The UPF0033 domain-containing protein from Alphaproteobacteria presents a chemically mixed site. A β-strand offers backbone groups that need hydrogen-bond partners, while its side chains and those of a nearby helix place basic, acidic and hydrophobic groups close together. A binder, here a nanobody, has to cover the nonpolar surface without stranding the charges.

Target sequence: MTARHRHFLDATGLVCPLPVLRARKVLQHMPEGAMLCITVTDDKAPRDFEDFCRDGGHKLESVTPVMDGIEIVILCGPKPPEEKEIAR

Starting nanobody: QVQLVESGGGLVQAGGSLRLACIASGRTSGIRVVAWFRQAPGKEREFVAAITLRGGNTYYGESVKGRFTISRDNAKNTVYLQMNRLKPEDTAVYFCAANAGTGYISEDGDGADFWGQGTQVTVSS

In silico complex, binder last:
Amino acid sequence: MTARHRHFLDATGLVCPLPVLRARKVLQHMPEGAMLCITVTDDKAPRDFEDFCRDGGHKLESVTPVMDGIEIVILCGPKPPEEKEIAR
Amino acid sequence: QVQLVESGGGLVQAGGSLRLACIASGRTSGIRVVAWFRQAPGKEREFVAAITLRGGNTYYGESVKGRFTISRDNAKNTVYLQMNRLKPEDTAVYFCAANAGTGYISEDGDGADFWGQGTQVTVSS
């Protein structure tokens, strides 16, 4: 059983807040448990993604220097219980 | 509009090597991720490799890791797949795929905006 399909996103050259905004858009359409592999070049992106993952219920799996940037890997978290929250 | 053309396929004996190229033309400035997929008769499409064009990060399917290498030449709008130590199980039509703009490509092929028509690789035993 293949548990984790990877999604590959190149956010290099983008500066705050664009890498997180792009990742949020992709994660909206990802199933829980899938992995998003993001490449960034903005030195502030790792901290932005730490905050984003904490706030959005995603898990920050790794932050790794690579040849022309930083690879950030995120495990997509559960979808929010919107119907329950919206009701009250 | 982007057009992708694969080349380099052919017939090769097991243990041999081939180098595939994926050449992009048209409005290529927005392409950020390129991936290779393959499909053998009667099987589902399988992820082979992906590369982020600006960062140069590479990703491989488990069945080809250590044998295949994906690379890019951005000046020529070309992505290569070097296939070494080929096995009969590698026989398939190989397709390249690309996304445009802010998109992504998944191991299922989701997110890909453009696909090539494919090139046949046949590995004889």

All structures and effects on binding are computed, and none is measured. Numbering is sequential along each chain rather than by an antibody scheme. Every mutation is in the binder, and each step is compared with the parent, the best design up to that point.

At the start, the binder's CDR3 runs along the target strand, with Ile105 and Glu107 pairing backbone to backbone with target Phe8 and Arg6. CDR1 Arg32 forms a salt bridge with target Asp10, and CDR2 lies across the adjoining sheet.

With Y59W, predicted binding goes up. In CDR2, Tyr59 lies against target Phe8 and Cys37 and hydrogen-bonds to Glu71, and tryptophan keeps these interactions. Its broader ring plausibly covers the nonpolar patch better while still supplying a donor to the carboxylate. This variant becomes the parent.

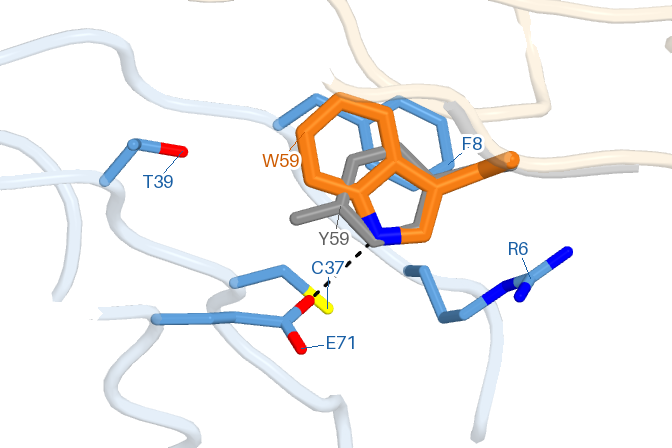
Y59W near target Phe8, Cys37 and Glu71, with the old side chain in gray, the new one in orange and target residues in blue. These views use one predicted model apiece and draw its polar contacts as dashes; some don't hold up in repeat predictions, and the text doesn't count them.

The next step, G55I with Y104V, is predicted to improve binding. CDR2 Gly55 only grazes target Asp68, whereas isoleucine reaches Thr12, Thr39 and Asp68. In CDR3, Val104 keeps the tyrosine's contacts with target His7, Leu9 and Val26 and adds Phe8. Filling the space beside CDR2 is a reasonable explanation, although neither mutation is tested alone. Both are carried forward.

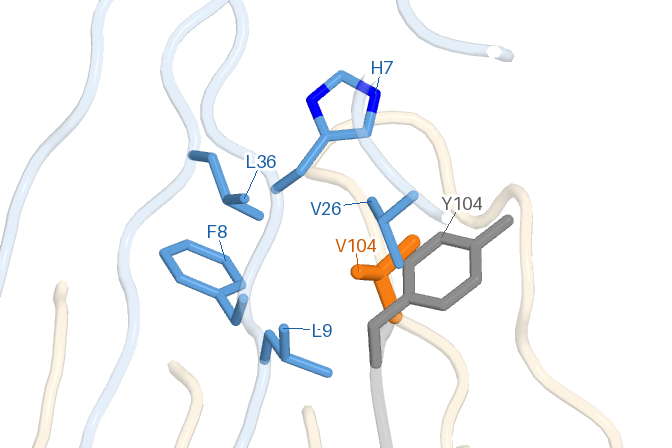
Y104V with target His7, Phe8, Leu9 and Val26.

I55Y with T102Y is a large predicted loss. Tyr55 trades target Thr39 for Thr41, and CDR3 Tyr102 adds Ala11 and Leu14 to the threonine's contact with Arg22. Meanwhile, hydrogen bonds from binder Arg54 to target Thr12 and from binder Asn57 to target Glu71 disappear. One or both rings may be bulky enough to displace CDR2. The parent stays.

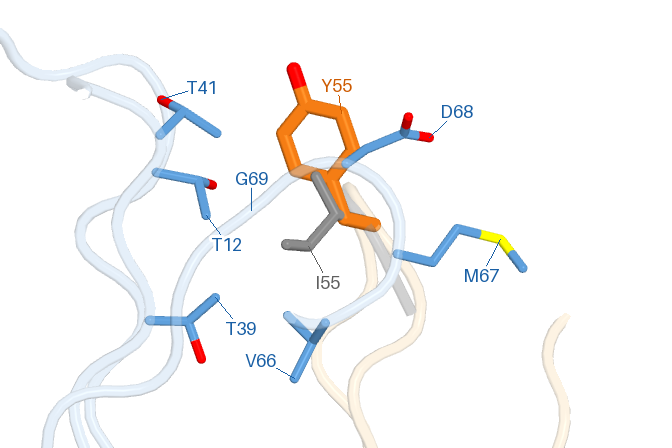
I55Y with target Thr12, Thr39, Thr41 and Asp68.

Against the parent, S106D is predicted to be about equivalent. CDR3 Ser106 rests against target His7, and aspartate also reaches His5. It forms no salt bridge, which may be why the added charge brings no benefit. Serine is retained.

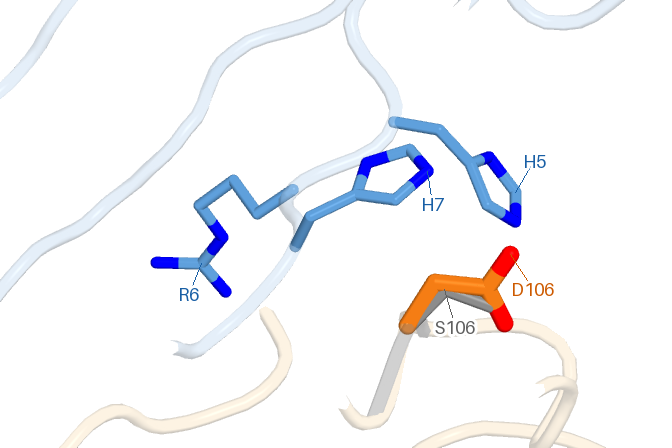
S106D beside target His5, Arg6 and His7.

In the variant with V33S and D108G, the modelled hold on the target is essentially unchanged. CDR1 residue 33 makes only glancing contact as either valine or serine. CDR3 Gly108 replaces the aspartate's contact with target His5 by a hydrogen bond from its backbone. Neither original side chain appears to contribute much, and neither mutation is kept.

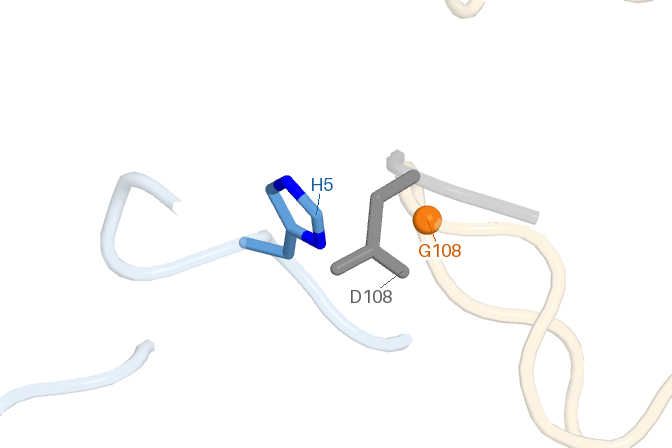
D108G beside target His5.

With E107Y, predicted binding falls sharply. Glu107 holds target Arg6 through backbone pairing, a further hydrogen bond and a salt bridge. Tyrosine keeps the pairing and lies against target Arg4, Arg6 and Phe8, but loses the other links, and binder Tyr60 also loses its backbone hydrogen bond to Arg6. This single mutation suggests that a ring cannot replace a carboxylate at this basic end of the strand. It is discarded.

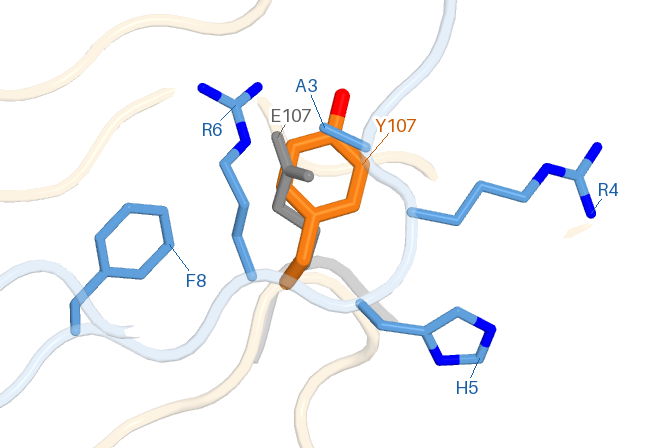
E107Y with target Arg4, Arg6 and Phe8.

For R32S, S106R and D108N together, the predicted result is much worse binding. Ser32 still hydrogen-bonds to target Asp10 but gives up the salt bridge and the bonds to the target backbone. Arg106 gains a hydrogen bond to target His7, and Asn108 stays against His5. The mutations at 106 and 108 make CDR3 more positive near target Arg4 and Arg6, so repulsion may contribute, but the causes cannot be separated. The parent is unchanged.

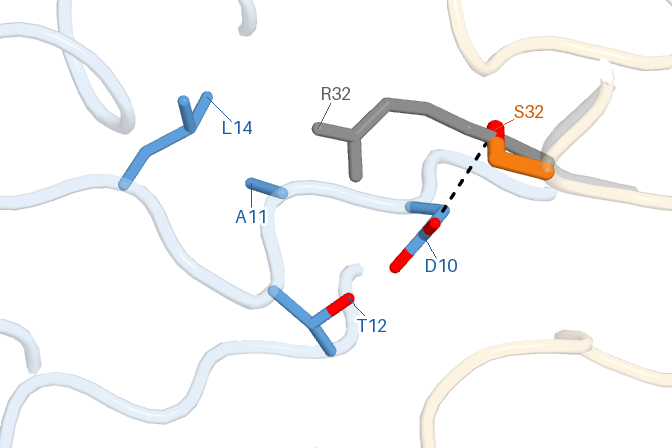
R32S with target Asp10, Ala11 and Thr12.

The combination of I105V, S106I and E107Q is a large predicted loss. In the parent, these residues follow the target strand from Arg6 to Phe8. The variant has no reliably modelled arrangement, so its contacts cannot explain the result. Removal of the charge at 107 is one candidate, and the variant is set aside.

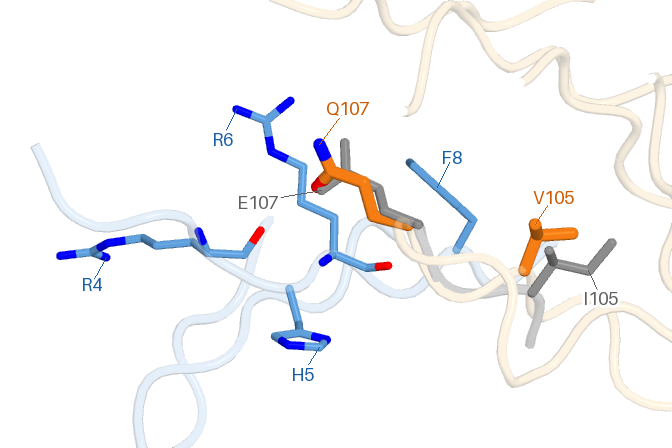
E107Q and I105V with target Arg6 and Phe8.

Relative to the parent, the variant with V33I, T102M and G103P is predicted to bind more strongly. Ile33 makes firm contact with target Leu9 and Asp10, where valine only skims the surface. Met102 extends beyond target Arg22 to Lys25 and Val26 on the helix, whose aliphatic portions suit a flexible, nonpolar chain. Pro103, replacing a loosely engaged glycine, meets target Asp10 and Arg22, forms a backbone hydrogen bond with Asp10 and may stiffen the loop. The credit belongs to the set, which becomes the new parent.

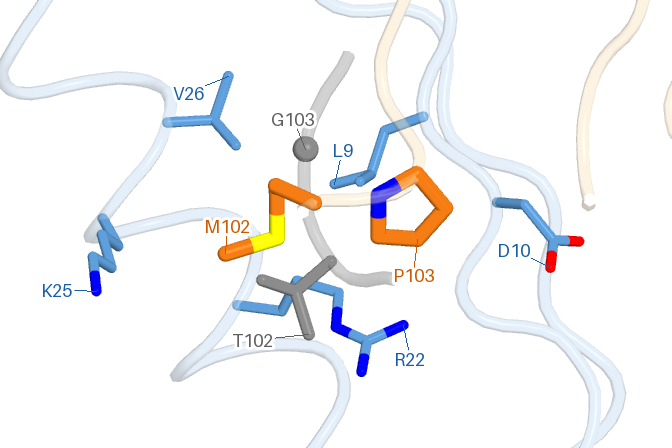
T102M and G103P with target Asp10, Arg22, Lys25 and Val26.

With I105G, S106V and D108N, the modelled hold is far weaker. Gly105 loses the backbone pairing with target Phe8, and binder Met102 loses target Lys25 and Val26. New hydrogen bonds from Val106 to the target Arg6 backbone and from Asn108 to His5 do not compensate. A flexible glycine may let CDR3 slip along the strand, though it is not tested alone. These mutations are dropped.

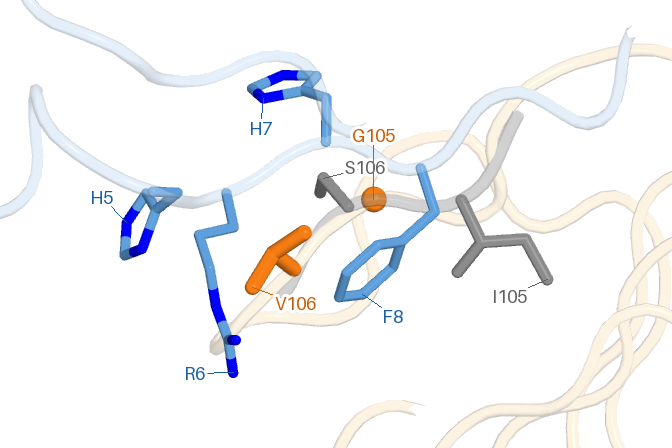
S106V and I105G along target His5 to Phe8.

With N57V and V104T, predicted binding stays about level. Val57 replaces the asparagine's hydrogen bonds to target Thr39 and Glu71 with nonpolar contact at Thr39, and still meets Val66. Thr104 keeps target Leu9 and Val26 and adds a hydrogen bond to the Phe8 backbone, while binder Arg32 loses its salt bridge. Gains and losses may cancel, and the parent stands.

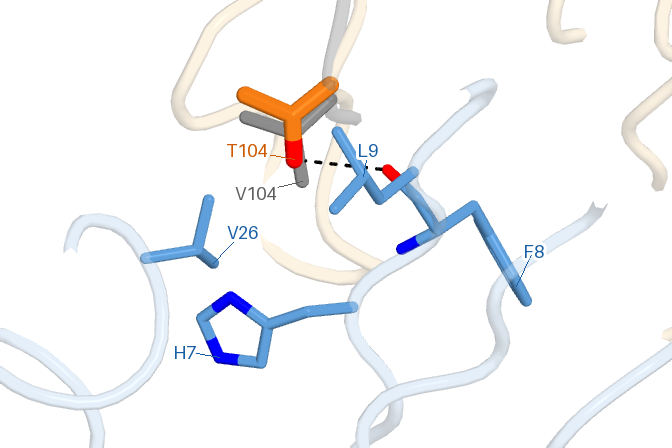
V104T with target Phe8, Leu9 and Val26.

R54N with S106N is expected to make little difference. Each asparagine keeps the earlier contact and adds a hydrogen bond, CDR2 Asn54 to target Thr12 and Asn106 to target His7. Such bonds may simply replace those made to water. Neither mutation is adopted.

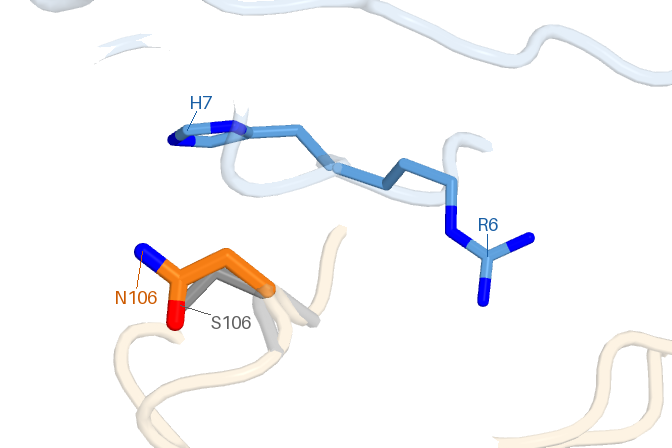
S106N beside target Arg6 and His7.

I33K with W59G is a severe predicted loss. Glycine removes the ring covering target Phe8 and Cys37, and lysine puts a charge where Ile33 meets target Leu9 and Asp10. Either could be disruptive, but the complex is too uncertain for new contacts to be read. The parent is retained.

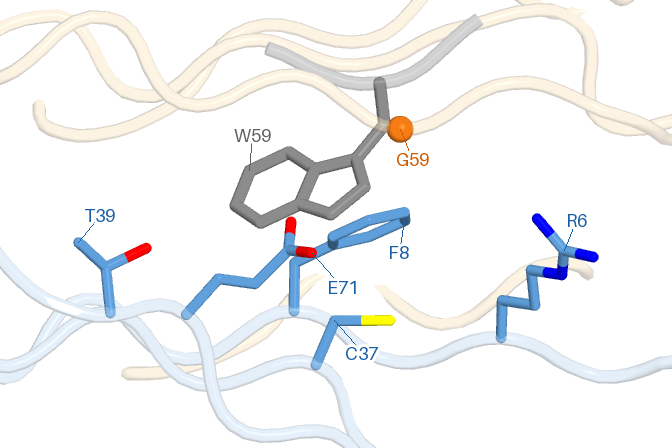
W59G with target Phe8, Cys37 and Glu71.

Compared with the parent, the variant with R32K, W59Y and V104Y is predicted to be roughly equivalent. Lys32 touches target Asp10 without the salt bridge or the hydrogen bonds to Thr12. Tyr59 reproduces the tryptophan's contacts, and Tyr104 gives up target Leu9 but hydrogen-bonds to His7. The arginine's salt bridge thus seems dispensable here, and the earlier advantage of tryptophan may be masked or depend on context. Nothing is carried forward.

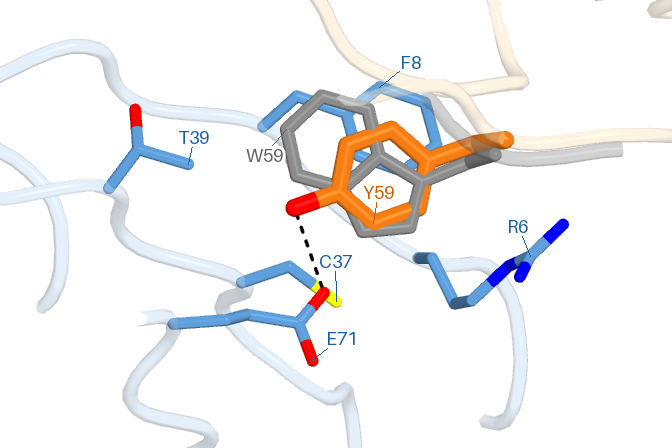
W59Y with target Phe8, Cys37 and Glu71.

In the variant with R32K, S106L and E107S, the computed hold is much weaker. Lys32 again keeps only its contact with target Asp10, and Leu106 rests against His7 as serine does. Ser107 hydrogen-bonds to the target backbone at Arg4 and Arg6 but cannot form the salt bridge. Because Lys32 is tolerated in the preceding step and E107Y is costly by itself, loss of the glutamate is the likeliest cause. The variant is rejected.

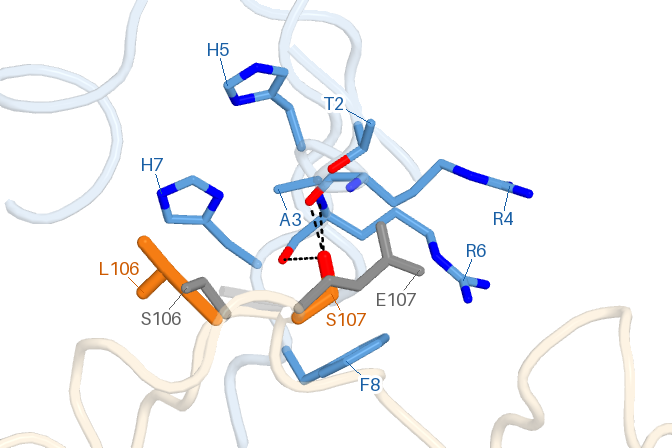
E107S and S106L with target Arg4, Arg6, His7 and Phe8.

With I105F, predicted binding drops steeply. Phenylalanine preserves the backbone pairing with target Phe8 and adds side-chain contact with it. However, binder Ala50 loses Phe8 and binder Met102 loses target Val26, suggesting that the larger ring crowds its neighbours. Isoleucine stays.

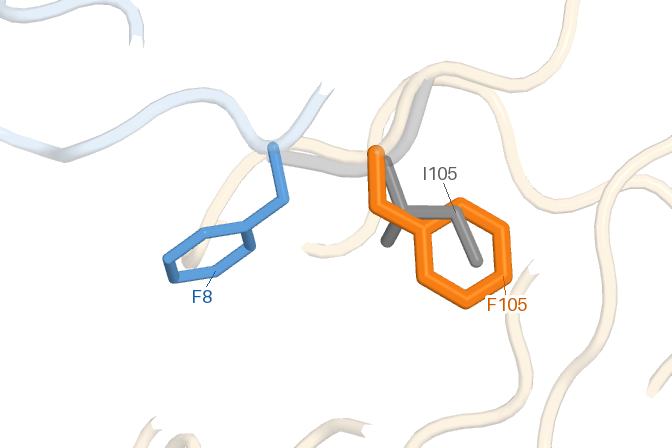
I105F beside target Phe8.

The best design overall carries V33I, G55I, Y59W, T102M, G103P and Y104V. It is predicted to bind far better than the starting nanobody, with a confidently modelled interface.

Final nanobody: QVQLVESGGGLVQAGGSLRLACIASGRTSGIRIVAWFRQAPGKEREFVAAITLRIGNTWYGESVKGRFTISRDNAKNTVYLQMNRLKPEDTAVYFCAANAGMPVISEDGDGADFWGQGTQVTVSS

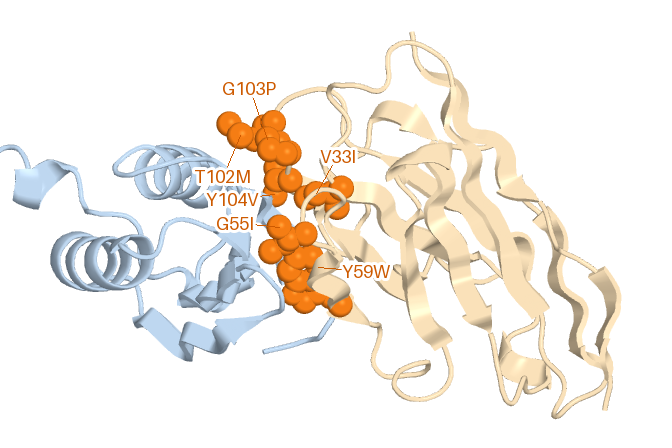
The final complex, with the target in pale blue, the binder in pale orange and side chains that differ from the start as orange spheres.

For this target, the predictions favor a CDR3 paired with the backbone at target Arg6, Phe8 and Asp10, with glutamate at binder position 107 to meet Arg6 and isoleucine at 105. Every variant that replaces either residue is predicted to bind far worse. The predictions also favor an aromatic hydrogen-bond donor at 59, over target Phe8, Cys37 and Glu71. Aliphatic side chains at 33, 55 and 102, with proline at 103, are favored as members of sets, covering the strand, the sheet and the helix. Binder positions 54, 57, 104, 106 and 108 accept some variation, and 32 accepts lysine in at least one context. The changes to avoid are loss of the acid at 107, a bulky ring at 105, paired tyrosines at 55 and 102 and, less certainly, glycine at 59 or 105 and added positive charge near the target's basic N-terminal end.